The target was a bacterial ArsR/SmtB family transcription factor.

Target sequence: MDIISALSAFNALSQETRLGIFRLLVEHGMEGAAAGVLSDTLDIPHNTLSFHLSHLSQAGLVTSQRDGRRIIYKANLDAMQSLVGF

Starting minibinder sequence: SEEIKRLSKELERLDKEQEKVLKKIQYYINILEERGLDFEEALRQFKKLAKEWYELFKEWVEVLKKKKEAEAQ

The two are predicted to dock like this:
């Protein structure tokens, strides 16, 4: 991971809501969580959640997979190990 | 239950420590993005703080695993 990627990742984590989303996804582990579960647990509006998930995804900290009609989000723990390898 | 309370309290402590380090990291990110006269020193501090944060994150993950195991019993 280069310095630009590390800066982007730490910028994404340096906001209270995004840090909370990321930590909650780490808690869900390999199963991940749908947006509805995240918004309900964190008590934030869906559009706010979507904005922050997009930021985390662009920073490489969150991945997503389609599961039928819903999207499952997961923390990218491989990226976390790379944060200190630049 | 007392184990879960202890582990939850430890997670709260680690949450706060991680946030403190992230604030320091953000300070140096701002300097690095401006590419000012202190770029090389800011880069050294950023790398040092990134390692510090990651060690706190690993500890947080470990305590979280212990809490989940305790909750399953």

All structures and outcomes described here were predicted by computation, and none was measured in an experiment.

## Design 1: Phe57→Asn

With Phe57→Asn in place, the binder was predicted to fall far short of the starting design. From the binder's second helix, Phe57 had reached into a hydrophobic patch formed by target Phe22, Val26, Leu77 and Met80. Asparagine touched only Met80, and was probably too small and polar to cover that surface. Target Arg23 also lost its hydrogen bond to the backbone of binder Asp15 and its salt bridge to binder Glu19. The starting sequence remained the working design.

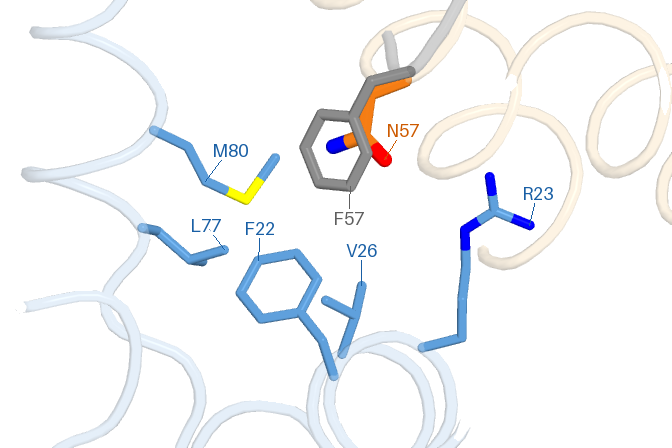
Phe57→Asn, with the old side chain in gray, the new one in orange, and target Phe22, Arg23, Val26, Leu77 and Met80 in blue. Each close-up shows one of several predicted models, with close polar atoms joined by dashes; some don't hold up in repeat predictions, and the text doesn't count them.

## Design 2: Asp15→Ser

With Asp15→Ser, predicted binding improved. Asp15, in the binder's first helix, had lain against target Arg23, forming a salt bridge through its side chain and a hydrogen bond through its backbone. Serine kept only the backbone bond. The salt bridge thus seemed dispensable, although the contacts did not explain why the exchange helped. Ser15 was carried forward into the working design.

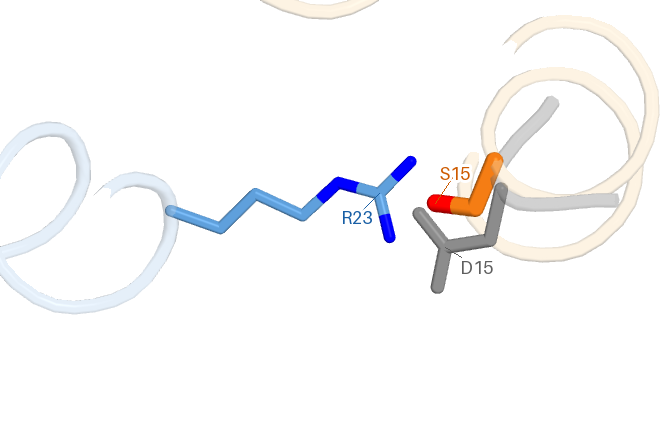
Asp15→Ser beside target Arg23.

## Design 3: Gln18→Glu and Lys65→Asn

Gln18→Glu and Lys65→Asn together favored complex formation in the model. In the first helix, a hydrogen bond from binder Gln18 to target Arg23 became a salt bridge, as a neutral amide gave way to a similarly shaped carboxylate. Binder position 65 had no lasting contact with the target before or after. Elsewhere, binder Leu37 and Lys47 picked up target Ile4 and Ile3, respectively, while binder Ile29 and Phe46 let go of target Leu7 and Phe86. The new charge pair was the likeliest explanation, though this design could not separate the replacements. Both joined the working design.

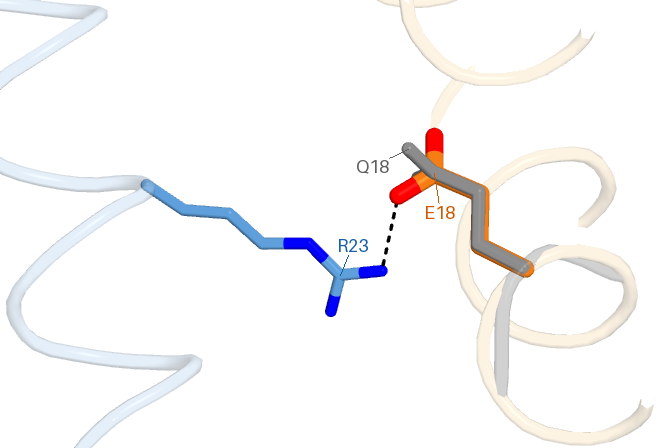
Gln18→Glu next to target Arg23.

## Design 4: Gln26→Tyr and Lys51→Trp

Carrying Gln26→Tyr and Lys51→Trp, the binder was predicted to underperform the working design by a wide margin. Gln26, in the first helix, had hydrogen-bonded to target Asn11 and Ser14; tyrosine still leaned on Ser14 but gave up those bonds. In the second helix, Trp51 settled against target Val84, which lysine had only grazed, and hydrogen-bonded to its backbone. That gain may have been outweighed by the lost polar bonds, or by binder Leu37 and Lys47 parting from target Ile4 and Ile3. Neither replacement was kept.

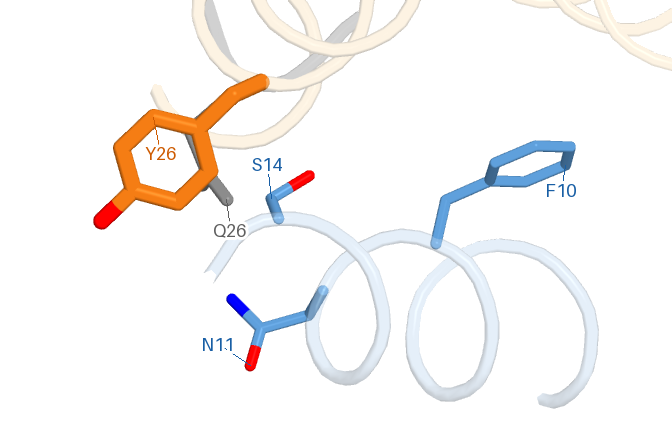
Gln26→Tyr with target Phe10, Asn11 and Ser14.

## Design 5: Lys47→Thr and Lys51→Tyr

With Lys47→Thr and Lys51→Tyr, both in the second helix, computed binding was essentially unaffected. Lys47 had rested against target Ile3 and Phe86, whereas threonine met target Met1 instead. Tyr51 made fuller contact with target Val84 than lysine had. Either these changes offset each other or neither mattered much, and the working design stayed as it was.

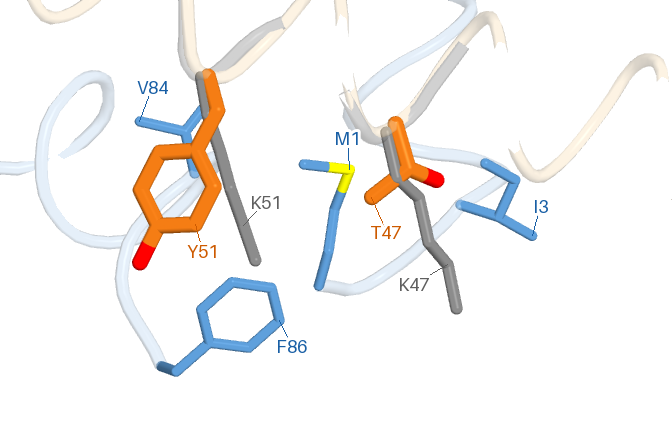
Lys47→Thr and Lys51→Tyr near target Met1, Ile3, Val84 and Phe86.

## Design 6: Ser15→Pro and Glu19→Asp

Ser15→Pro with Glu19→Asp was predicted to disfavor complex formation. Binder Pro15 kept the backbone hydrogen bond to target Arg23 and Asp19 kept the salt bridge, but the shorter acid no longer reached target Leu19. Among other shifts, binder Gln26 lost its bond to target Asn11. Proline, which lacks the amide hydrogen used in helical bonding, may have distorted the first helix, but its effect could not be separated from that of aspartate. The pair was dropped.

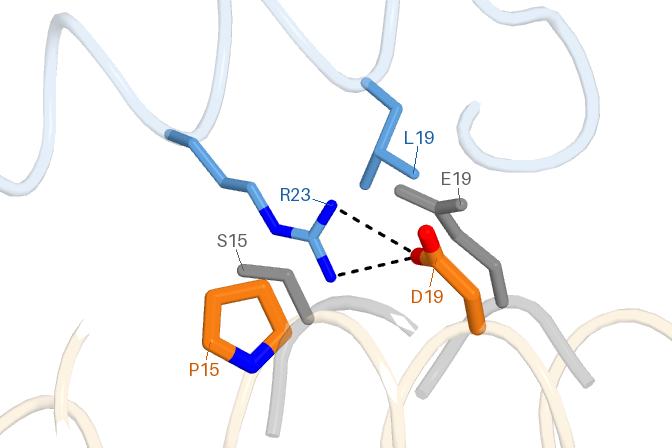
Ser15→Pro and Glu19→Asp alongside target Leu19 and Arg23.

## Design 7: Lys47→Arg

With Lys47→Arg in place, the modelled binder appeared to match the working design. Arginine preserved the positive charge but gave up lysine's contacts with target Ile3 and Phe86 and found no stable partner. Those contacts therefore seemed to contribute little. The working design retained lysine.

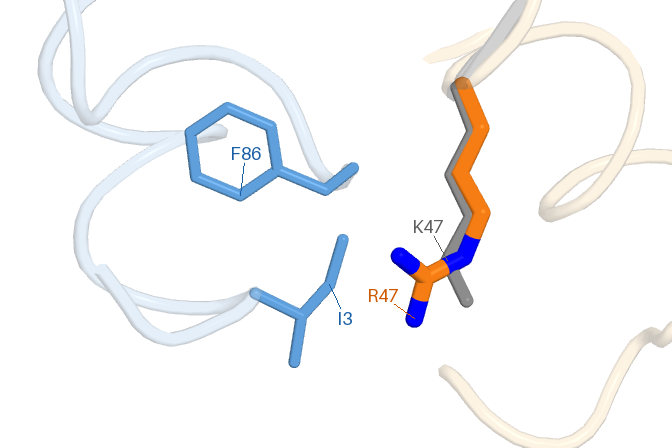
Lys47→Arg with target Ile3 and Phe86.

## Design 8: Leu64→Ile

After Leu64→Ile, predicted binding was about the same. Late in the binder's second helix, leucine had touched target Val26 and Glu27. Isoleucine, equal in size but branched closer to the backbone, kept only Glu27, while binder Ile29 regained target Leu7. Reaching Val26 from this position was apparently not essential. The replacement was not adopted.

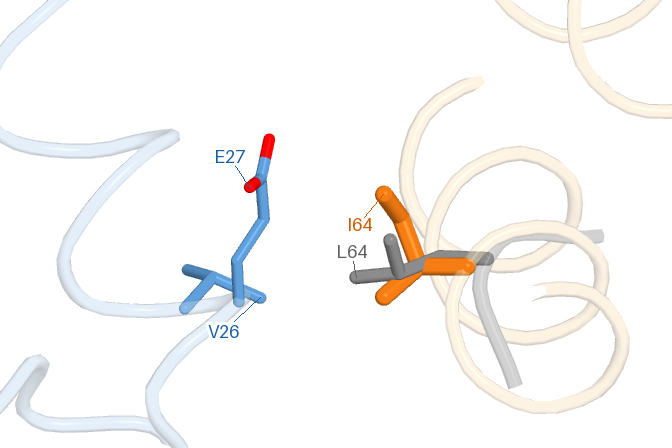
Leu64→Ile near target Val26 and Glu27.

## Design 9: Leu37→Val and Lys47→Leu

Leu37→Val and Lys47→Leu together disfavored the computed complex. Leu37, in the loop between the binder's helices, had rested on target Ile4, and the shorter valine lost that contact. Leu47 only brushed target Ile3 and left target Phe86. Since Lys47→Arg had shed contacts at no evident cost, the loop replacement was the likelier cause, though it was not tried alone. Neither was carried forward.

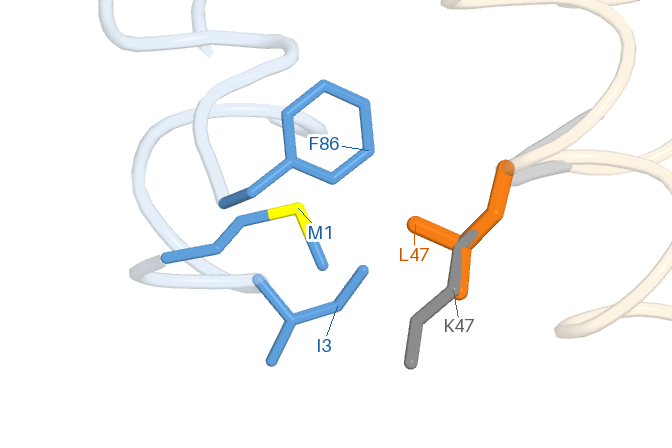
Lys47→Leu with target Met1, Ile3 and Phe86.

## Design 10: Tyr54→Met and Glu55→Lys

With Tyr54→Met and Glu55→Lys in its second helix, the binder was expected to bind less well than the working design. Tyr54 had covered target Met80, Gln81 and Val84. Methionine lost Gln81 but added target Phe10 and Leu83, while binder Gln26 lost its bond to target Asn11. A flexible chain may have been a poor substitute for the rigid ring, despite its new neighbors. Binder position 55 had no steady contact either way, but its charge reversal could also have mattered. Both replacements were left behind.

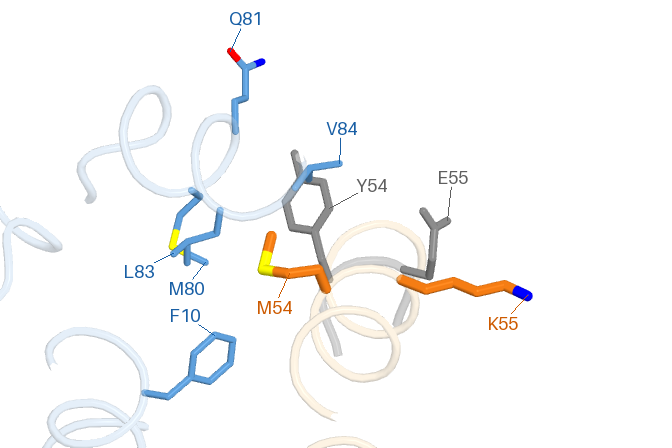
Tyr54→Met and Glu55→Lys with target Phe10, Met80, Gln81, Leu83 and Val84.

## Design 11: Phe57→Leu

With Phe57→Leu, predicted binding suffered badly. In the working design the ring lay against target Phe22, Val26 and Leu77, whereas leucine scarcely reached Phe22. More distant contacts slipped too, including that of binder Leu37 with target Ile4. Taken with the asparagine result, this suggested that hydrophobicity alone was not enough, and that the patch needed the reach and broad face of the ring. Phe57 stayed.

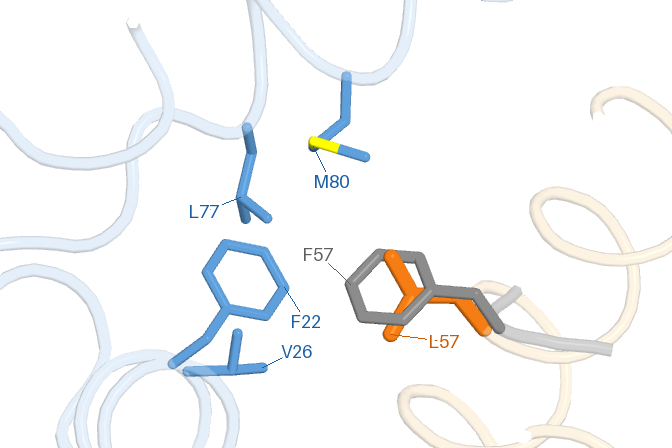
Phe57→Leu facing target Phe22, Val26, Leu77 and Met80.

## Design 12: Leu43→Ala

Leu43→Ala left modelled complex formation much as it was. Early in the binder's second helix, Leu43 had sat against target Ile3, which alanine's methyl group only skimmed. Binder Lys47 lost Ile3 as well, while binder Ile29 recovered target Leu7. Covering Ile3 again looked like a minor contribution, and the working design was unchanged.

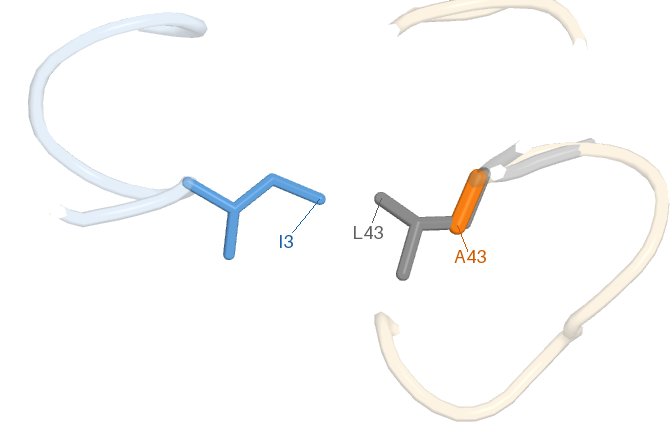
Leu43→Ala beside target Ile3.

## Design 13: Lys47→Glu and Phe57→Asp

Bearing Lys47→Glu and Phe57→Asp, the binder was predicted to trail far behind the working design. It could not be placed reliably on the target, so there were no new contacts to interpret. Aspartate would have put a short, charged side chain where the ring had met target Phe22, Val26 and Leu77, and burying an unpaired charge is costly. Earlier designs made this the main suspect, although the charge reversal at binder position 47 may have contributed. Neither replacement was retained.

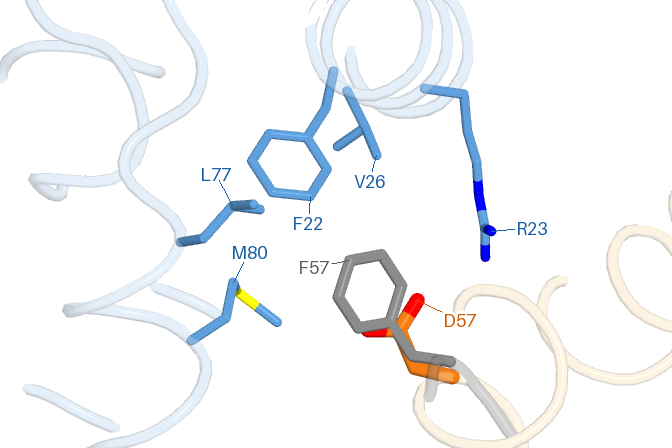
Phe57→Asp with target Phe22, Arg23, Val26, Leu77 and Met80.

## Design 14: Trp53→Phe

With Trp53→Phe, computed binding held roughly steady. In the middle of the binder's second helix, phenylalanine met target Phe10, Leu13 and Met80, just as tryptophan had, and some hydrophobic contacts rearranged elsewhere. A smaller aromatic ring seemed sufficient for this surface, but it brought no clear gain, and Trp53 remained.

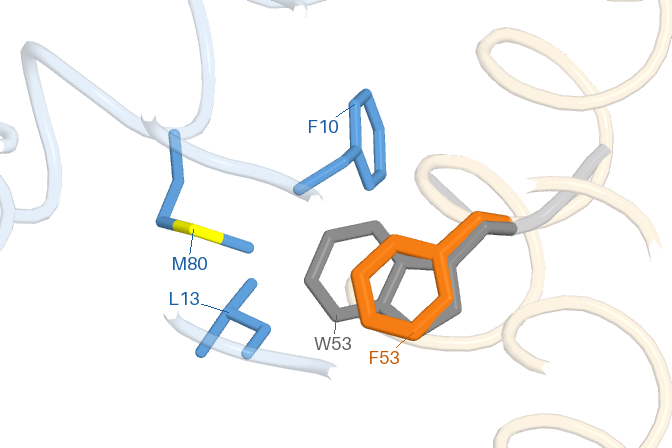
Trp53→Phe among target Phe10, Leu13 and Met80.

## Design 15: Glu18→Met

Glu18→Met was predicted to make complex formation less favorable. The uncharged methionine lost the salt bridge to target Arg23 and made no lasting contact in its place. Among other changes, the backbone bond from binder Ser15 to the same arginine disappeared. This single replacement supported the idea that an acid at binder position 18 helped hold the first helix against the target. Glu18 was kept.

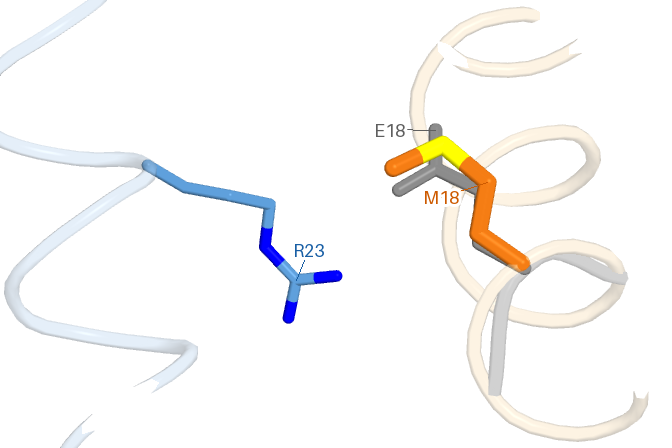
Glu18→Met near target Arg23.

## Design 16: Gln26→Asn

With Gln26→Asn in place, the binder underperformed the working design in the prediction. Asparagine still touched target Ser14, but the hydrogen bonds to it and to target Asn11 were gone. Binder Leu37 and Lys47 also parted from target Ile4 and Ile3. Asparagine carries the same amide on a chain one methylene shorter, so reach was probably what it lacked. The replacement was not taken up.

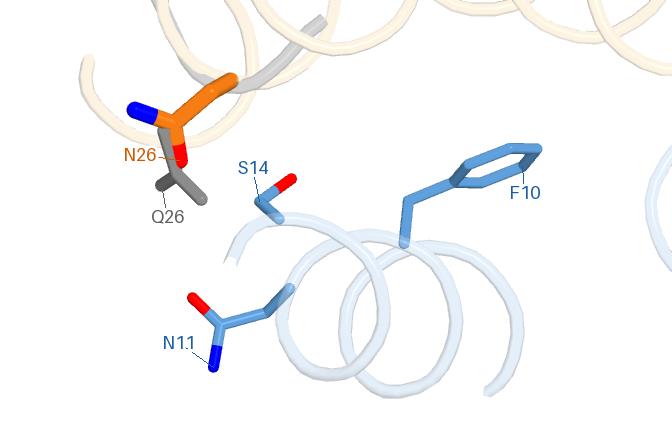
Gln26→Asn with target Phe10, Asn11 and Ser14.

## The final design

Design 3 was the best overall. It carried Asp15→Ser, Gln18→Glu and Lys65→Asn, and was predicted to bind far better than the starting design.

Final sequence: SEEIKRLSKELERLSKEEEKVLKKIQYYINILEERGLDFEEALRQFKKLAKEWYELFKEWVEVLNKKKEAEAQ

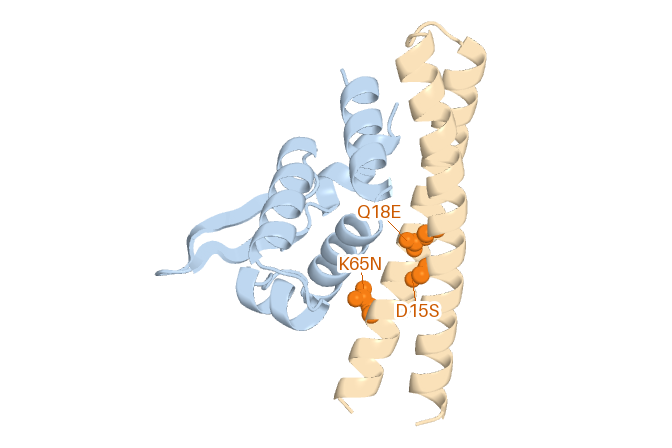
The whole final complex, with the target in pale blue, the binder in pale orange, and the side chains that differ from the start as orange spheres.

## What the target wanted from a binder

The predictions favored aromatic side chains along the binder's second helix, laid over the target's hydrophobic face. The clearest requirement was Phe57 against target Phe22, Val26 and Leu77: every design with a smaller residue there, whether aliphatic, polar or charged, fared far worse. Binder position 53 accepted tryptophan or phenylalanine against target Phe10, Leu13 and Met80. Tyrosine seemed preferable at position 54, though the evidence came from a paired replacement. Binder Leu22, Ile25, Ile29, Phe46 and Ala50 also gathered around target Phe10, but were never varied.

On the first helix, the predictions favored well-placed polar groups: glutamate at position 18 to pair with target Arg23, and glutamine at 26, long enough to bond with target Asn11 and Ser14. Not every acid near Arg23 helped, since serine was preferred to aspartate at binder position 15.

Binder positions 43, 47 and 64 each tolerated a replacement without predicted gain. The changes to avoid were losing the ring at 57, removing the acid at 18 and shortening the amide side chain at 26. Less certainly, because they came in pairs, the predictions also argued against a bulky ring at 26, proline at 15, a shorter acid at 19, and trimming binder Leu37 away from target Ile4.